The binder covers a surface of a Nocardia thermonuclease family protein made of two helices, the edges of a pair of strands and the loops around them. It is an 84-residue minibinder that lays its own sheet across this patch.

Target sequence: MSRVIDGDTVAILRDSSEVKIRMLGLDTPETEDPRTPVQCFGAEAAHHATALLAHKRVLVRPDPSQDRTDRYGRLLAYVWVDGALFNLDQIAQGFGYEYTYSPSHPYRYQREFHAAARYARAHDLGLWSPATCNGVTD

Starting binder: MSIEKKIEKELKKLFKKFGNKSFYLVIKEGNFSIVIFKADDFVFINIQYNDDVYELSPSDKLSKKKIKKLFKKVVKKVEKLLKK

In silico complex, binder last:
Amino acid sequence: MSRVIDGDTVAILRDSSEVKIRMLGLDTPETEDPRTPVQCFGAEAAHHATALLAHKRVLVRPDPSQDRTDRYGRLLAYVWVDGALFNLDQIAQGFGYEYTYSPSHPYRYQREFHAAARYARAHDLGLWSPATCNGVTD
Amino acid sequence: MSIEKKIEKELKKLFKKFGNKSFYLVIKEGNFSIVIFKADDFVFINIQYNDDVYELSPSDKLSKKKIKKLFKKVVKKVEKLLKK
Repeated sequence: MSRVIDGDTVAILRDSSEVKIRMLGLDTPETEDPRTPVQCFGAEAAHHATALLAHKRVLVRPDPSQDRTDRYGRLLAYVWVDGALFNLDQIAQGFGYEYTYSPSHPYRYQREFHAAARYARAHDLGLWSPATCNGVTD
Repeated sequence: MSIEKKIEKELKKLFKKFGNKSFYLVIKEGNFSIVIFKADDFVFINIQYNDDVYELSPSDKLSKKKIKKLFKKVVKKVEKLLKK
């Protein structure tokens, strides 16, 4: 893993080239989009991603039911690190929201990510806590 | 204690807790990392061994019997992978 760009976007080296990965089904509070103010818990989501992914080998797998890349050329994928499905971990720990780009074409882990969001909210984890964002990051 | 026995022990601990609230847990033993996410209506299990991920899909219905069977499948998969 080359670097963390923000909580739902990383870069890896692939054949000596840097490839940006946008994590499927995950939307963390924004920190790097110049069109949007830095959102509540965005830095925390990026720091959590760095803590789990920095200097680690990761397994990257696209979803055959989804587009391979988005309109910005980023690879749409699931990322595993140390046995964790990182996309799921970010949601379950309250560092981001579940995100469905196309309701008519559900992604492979959509049911699981919805359950992770319910879990994080029910336990006031991360951004869901009244002490942090109370579920409102914008 | 062997890797598969350590994993079995951790799964037995989780099985005793299965009637509890939802949980998200990772078991790390040897070159295995096993992620278990239990929610109200499913359980999600992935086994990572070296560079490969193996999914043990959730059952259609949650019950102690089906979860016990699923955990036995995890141990069997670990045993099979260790023989490679």

The structures and binding outcomes here are all predictions, with no experimental measurements behind them. Each design is built on, and compared with, the best one so far, which I call the incumbent.

## Design 1: V35E and F37Y

Think of V35E with F37Y as neutral for predicted binding. On the binder's second strand, E35 gives up target G83, keeps A84 and hydrogen bonds to the backbone of L85. Y37 retains target Y119 and reaches A92, but leaves L88, A115 and A116. The gains and losses may cancel, and the starting binder remains the incumbent.

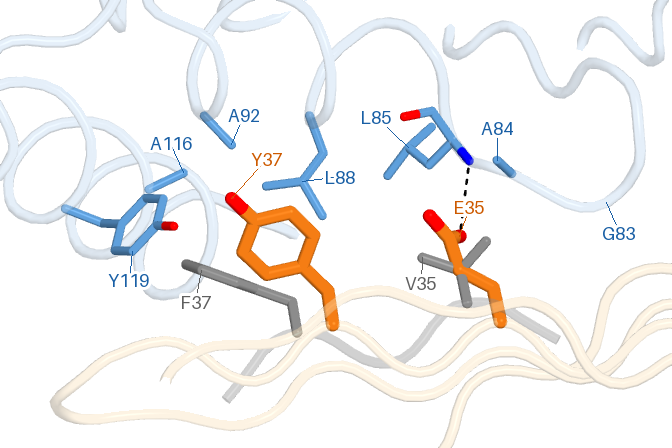
Binder V35E and F37Y near target A84, L85, A92 and Y119, with old side chains gray, new ones orange and target residues blue. Only one of the repeated predictions is pictured each time, with dashes for its possible hydrogen bonds; only those that persist from model to model count as bonds in the text.

## Design 2: Q48E

When Q48E is evaluated, it hurts predicted binding. Q48, on the third strand, rests against target G83 and hydrogen bonds to its backbone, whereas the variant has no reliable placement. Glutamate cannot donate a hydrogen bond and brings negative charge near target D82, either of which could be the trouble. Q48 stays.

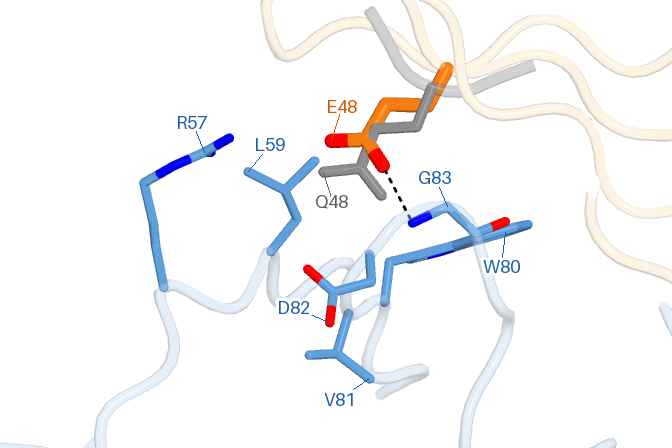
Binder Q48E beside target W80, D82 and G83.

## Design 3: F37L and Q48L

Next is F37L with Q48L: a large predicted improvement on the incumbent. L37 lets go of target L88 but still fits against A115, A116 and Y119. L48 loses the backbone hydrogen bond and only grazes target L59, W80 and G83.

Elsewhere, binder Y24 gains target A92 and binder K28 engages D82, while binder V35 loses its contacts and D41 its salt bridge to target R118. The sheet may be settling differently on this largely nonpolar patch, though neither leucine can be credited alone. Both carry forward.

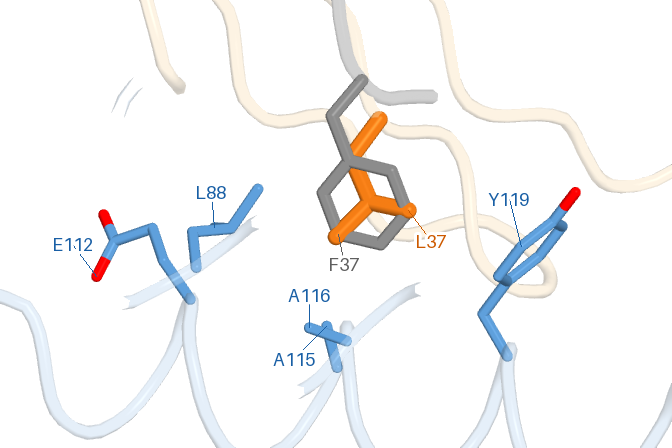
Binder F37L among target L88, A115, A116 and Y119.

## Design 4: K28F

Consider K28F a downgrade to modelled binding. K28, on the first strand, lies against target D82 and hydrogen bonds to its backbone. Phenylalanine keeps the contact without the bond, and a bulky ring is probably a poor neighbor for this acidic loop. The incumbent stands.

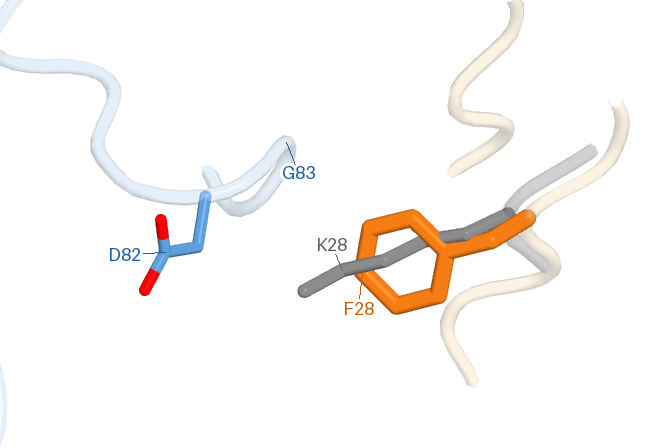
Binder K28F next to target D82 and G83.

## Design 5: F44L

Evaluating F44L shows that it hurts predicted binding badly. F44 projects from the third strand onto target L88, Y109 and E112, and leucine keeps only E112. Both side chains are hydrophobic, so the likely difference is the ring's reach and flat packing surface. F44 is retained.

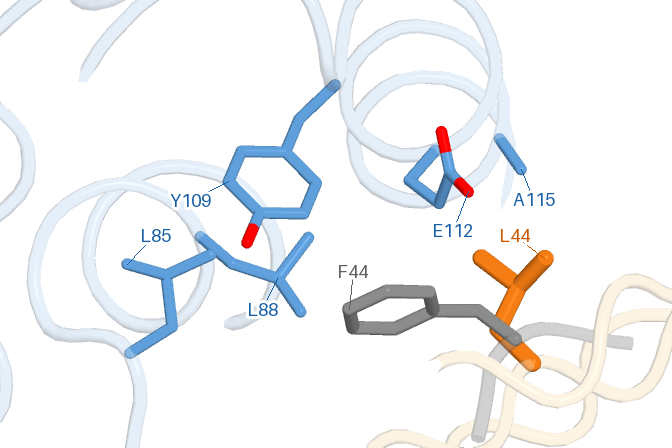
Binder F44L facing target L88, Y109 and E112.

## Design 6: S33G

For S33G, the prediction is an improvement on the incumbent. S33, on the second strand, sits against target G83, which glycine hardly touches. Around it, binder V35 regains target A84, binder N46 hydrogen bonds to W80, and binder K28 swaps its backbone bond with D82 for a salt bridge. Removing the side chain plausibly lets the sheet settle better against the loop. G33 joins the incumbent.

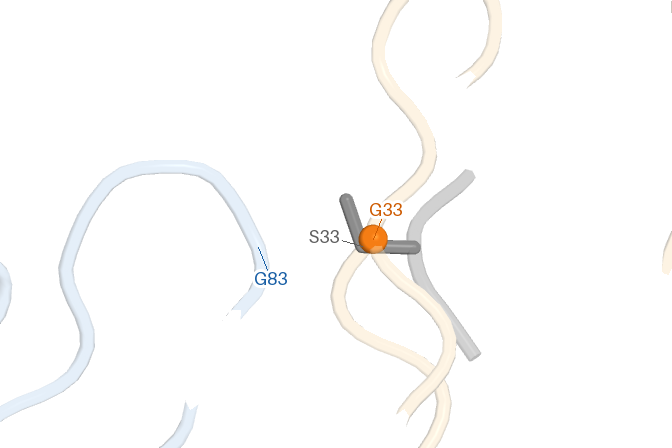
Binder S33G opposite target G83.

## Design 7: F44L and L48E

Think of F44L with L48E as a major downgrade to predicted binding. In the incumbent, F44 covers target L85, L88, Y109 and E112, and L48 leans on target W80. The variant cannot be placed with confidence, so its contacts are unknown. Leucine at 44 and glutamate at 48 each fared poorly alone, and both may contribute here. Neither is kept.

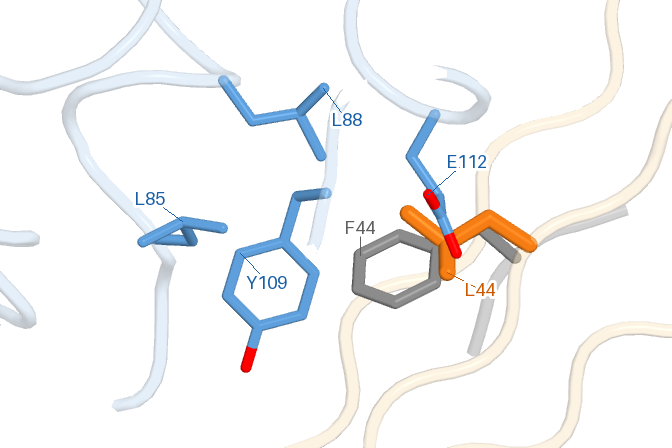
Binder F44L with target L85, L88, Y109 and E112.

## Design 8: N46L and L48F

Put to the test, N46L with L48F sharply hurts computed binding. Both positions face target W80 from the third strand, N46 through a hydrogen bond and L48 through packing. Again no dependable pose emerges. Leucine cannot make that bond and phenylalanine may crowd the site, but these explanations cannot be separated. The incumbent holds.

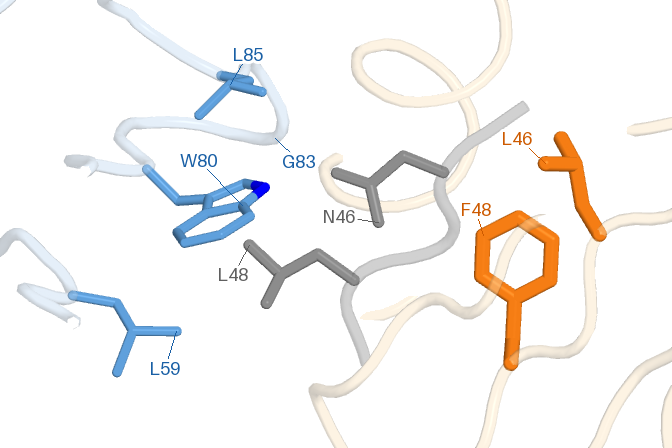
Binder N46L and L48F laid onto the earlier design's pose, near target L59, W80, G83 and L85.

## Design 9: L37F and V53F

With L37F and V53F, the prediction is a steep regression from the incumbent. F37 meets target A115, A116 and Y119 just as leucine does. On the fourth strand, F53 keeps target W80 but loses R61. Binder A39, D40 and N46 also lose their links to target A115, R118 and W80, respectively. Extra bulk may prop the sheet away, although either ring could be responsible. Both replacements are dropped.

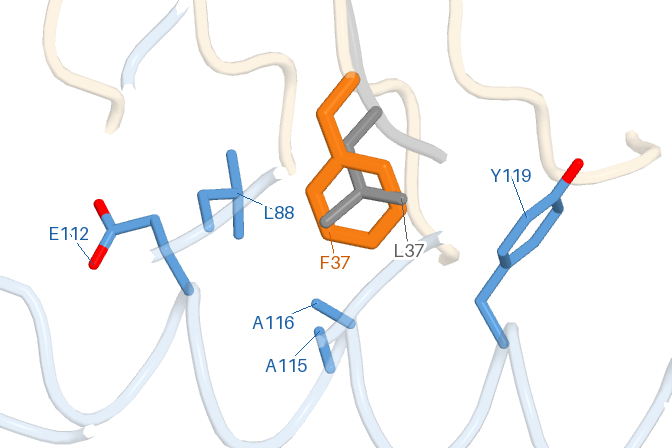
Binder L37F against target A115, A116 and Y119.

## Design 10: Y24L

Count Y24L as a large downgrade to expected binding. From the first strand, Y24 spans target L88, D89, A92, Q93 and Y119, and hydrogen bonds to D89. Leucine reaches only Y119, and the salt bridge from binder K28 to target D82 goes too. A shorter side chain without a polar tip apparently cannot bridge the two helices. Y24 stays.

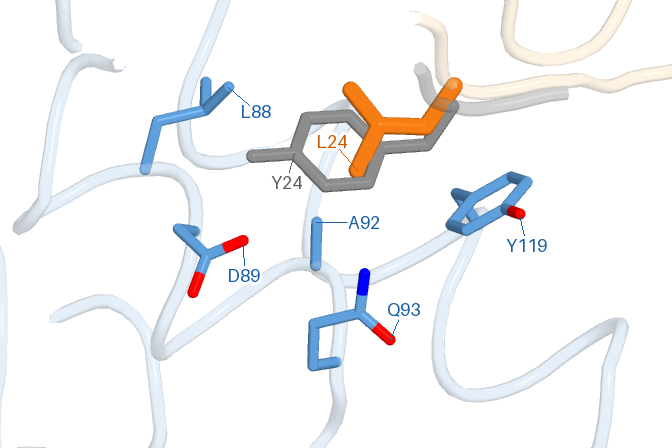
Binder Y24L near target L88, D89, A92, Q93 and Y119.

## Design 11: L48M and V53A

On evaluation, L48M with V53A hurts predicted binding severely. Both new residues still touch target W80, and binder N46 now packs there as well. At position 53, packing on target R61 gives way to a backbone hydrogen bond. Such modest contact changes do not explain so large a drop, though alanine's smaller surface or methionine's flexibility might matter. The incumbent is unchanged.

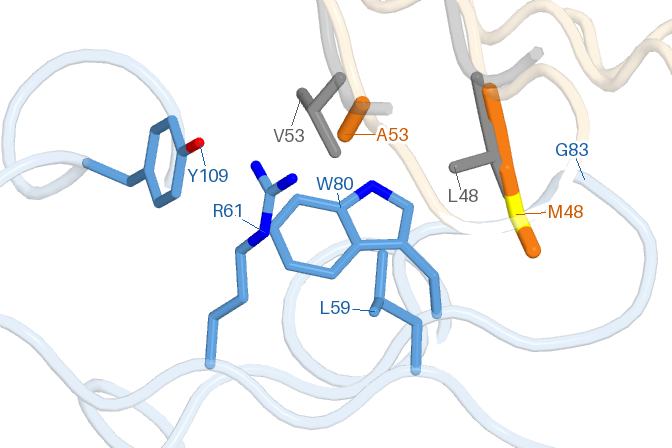
Binder L48M and V53A around target L59, R61 and W80.

## Design 12: N46Q and D60L

Next, N46Q with D60L: a predicted improvement on the incumbent. Glutamine's extra methylene lets position 46 keep its hydrogen bond to target W80, pack against that ring and also bond to target Y109. In a binder loop, D60 has no stable partner and L60 merely brushes target R111. The salt bridge from binder D40 to target R118 is lost. The contacts point toward Q46, but it is not tested alone. Both replacements carry forward.

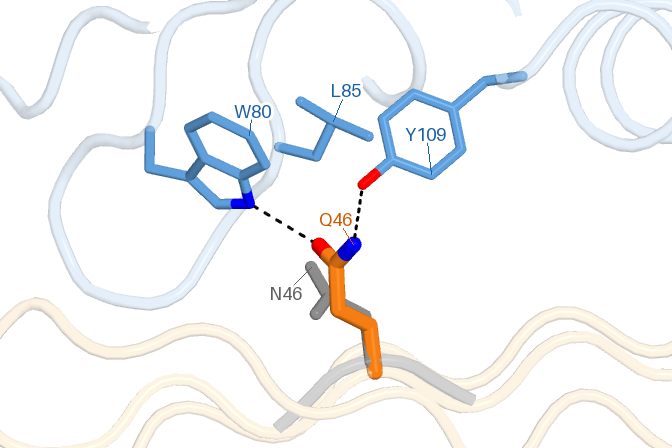
Binder N46Q beside target W80, L85 and Y109.

## Design 13: K28L

Think of K28L as neutral for modelled binding. In this incumbent, K28 simply packs against target D82. Leucine skims D82 and G83, and binder V26 loses target G83. The positive charge therefore seems dispensable here, so the earlier phenylalanine penalty may reflect shape or the different background. K28 remains.

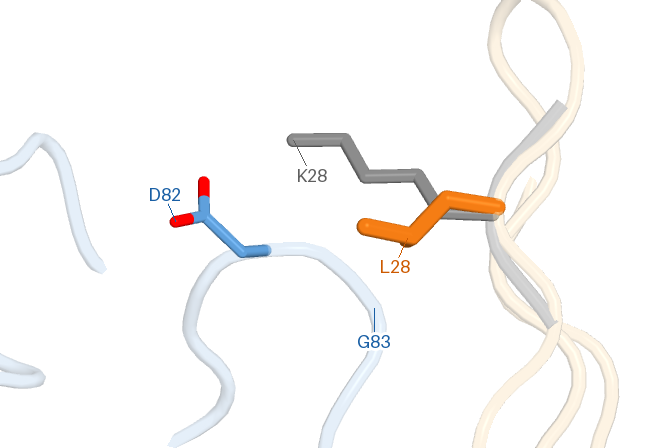
Binder K28L by target D82 and G83.

## Design 14: Q46N and E55R

Q46N with E55R, once evaluated, hurts predicted binding. N46 still packs on target W80 and bonds to Y109, but loses the W80 hydrogen bond. On the fourth strand, E55 makes a salt bridge with target R108 and a hydrogen bond to Y109. Arginine gives up both, pairing with target E112 while still resting on Y109. The new pairing apparently does not cover the combined losses, and Q46 and E55 stay.

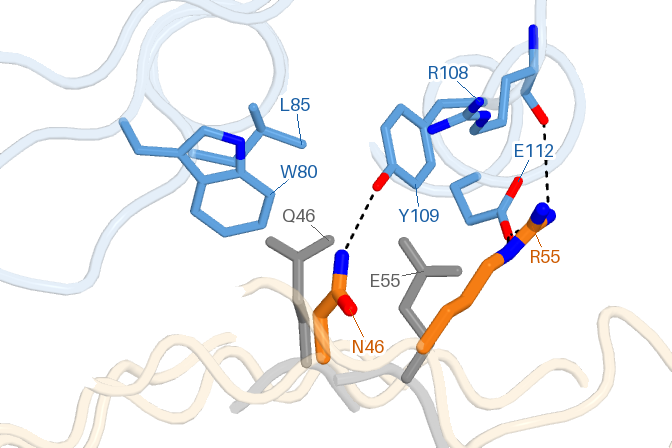
Binder Q46N and E55R among target W80, R108, Y109 and E112.

## Design 15: Y24W

For Y24W, the forecast is a large regression from the incumbent. Tryptophan packs broadly on target L88, D89, A92 and Y119, but loses Q93 and the hydrogen bond to D89. Binder S22 and V26 also lose target Y119 and G83. Aromatic bulk evidently does not substitute for a well-placed hydroxyl, and it may displace the strand. The replacement is discarded.

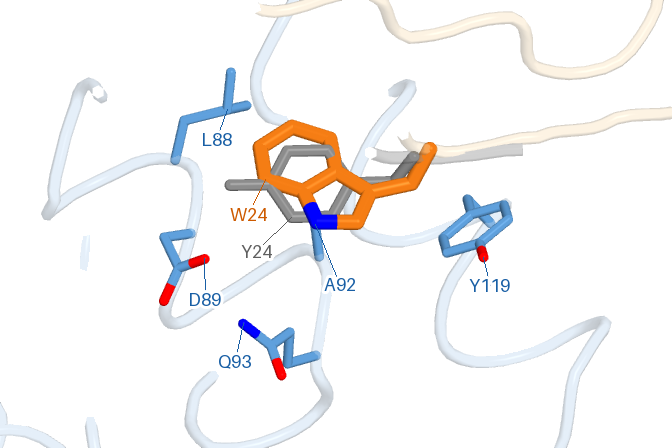
Binder Y24W against target L88, D89, A92, Q93 and Y119.

## Design 16: Y24R

Treat Y24R as a major downgrade to predicted binding. Arginine forms a salt bridge with target D89 and keeps Q93 and Y119, but loses packing on D89 and A92. Binder D40 regains its salt bridge to target R118, as it does with Y24W, without rescuing either design. Taken together, the replacements at 24 suggest that the site needs tyrosine's ring and hydroxyl at once. Y24 is kept.

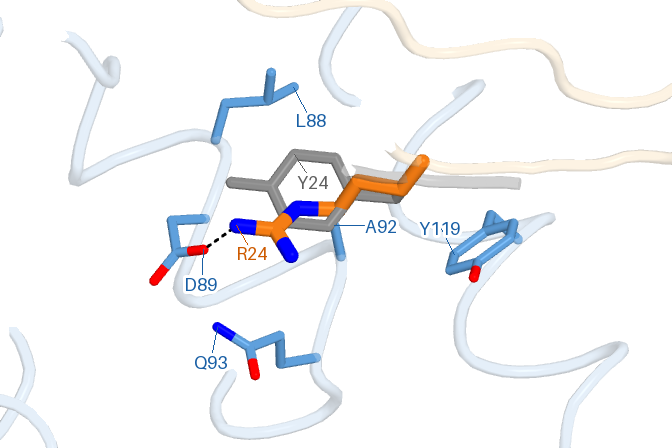
Binder Y24R near target D89, A92, Q93 and Y119.

## Design 17: F42Q and E55F

Evaluated together, F42Q and E55F hurt expected binding. F42, on the third strand, lies over target R111, E112 and A115. Glutamine keeps only R111 and adds a hydrogen bond to R118. F55 packs on target Y109 and E112 but forfeits the R108 salt bridge and the Y109 hydrogen bond. New polar links from binder S22 to target H123 and binder D40 to target R118 seem insufficient compensation. Either replacement could be the cause, and neither is adopted.

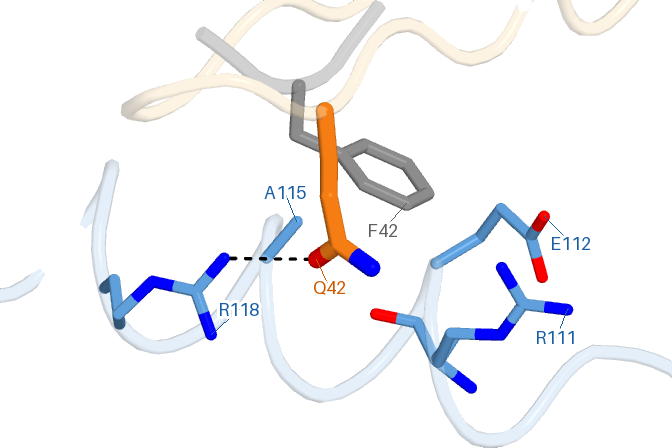
Binder F42Q beside target R111, E112, A115 and R118.

## What this target wants

The best binder is design 12, which carries S33G, F37L, N46Q, Q48L and D60L. It is predicted to bind far better than the starting binder, with a confidently modelled interface.

Final binder: MSIEKKIEKELKKLFKKFGNKSFYLVIKEGNFGIVILKADDFVFIQILYNDDVYELSPSLKLSKKKIKKLFKKVVKKVEKLLKK

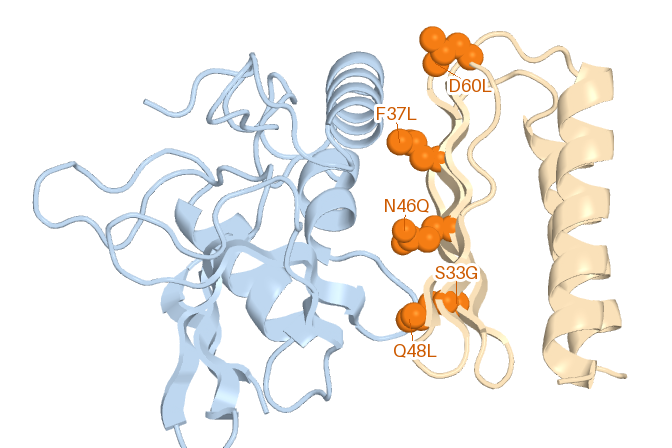
The whole final complex, with the target pale blue, the binder pale orange and side chains that differ from the start as orange spheres.

The predictions most clearly favor two aromatic anchors on the binder: tyrosine at 24, bridging the helices and bonding to target D89, and phenylalanine at 44, covering target L88, Y109 and E112. Single replacements also favor glycine at 33, opposite target G83, while position 28 accepts lysine or leucine.

With less certainty, because the evidence comes from paired replacements, they favor medium-sized aliphatic residues: binder L37 against target A115, A116 and Y119, and binder L48 and V53 on target W80. The same caveat covers binder Q46 linking target W80 and Y109, binder E55 pairing with target R108, and binder F42 lying along the helix at target A115.

The predictions argue against replacing either anchor, putting glutamate at 48 or phenylalanine at 28, and, more tentatively, adding rings around target W80. They give little reward for new salt bridges that come at the cost of established packing.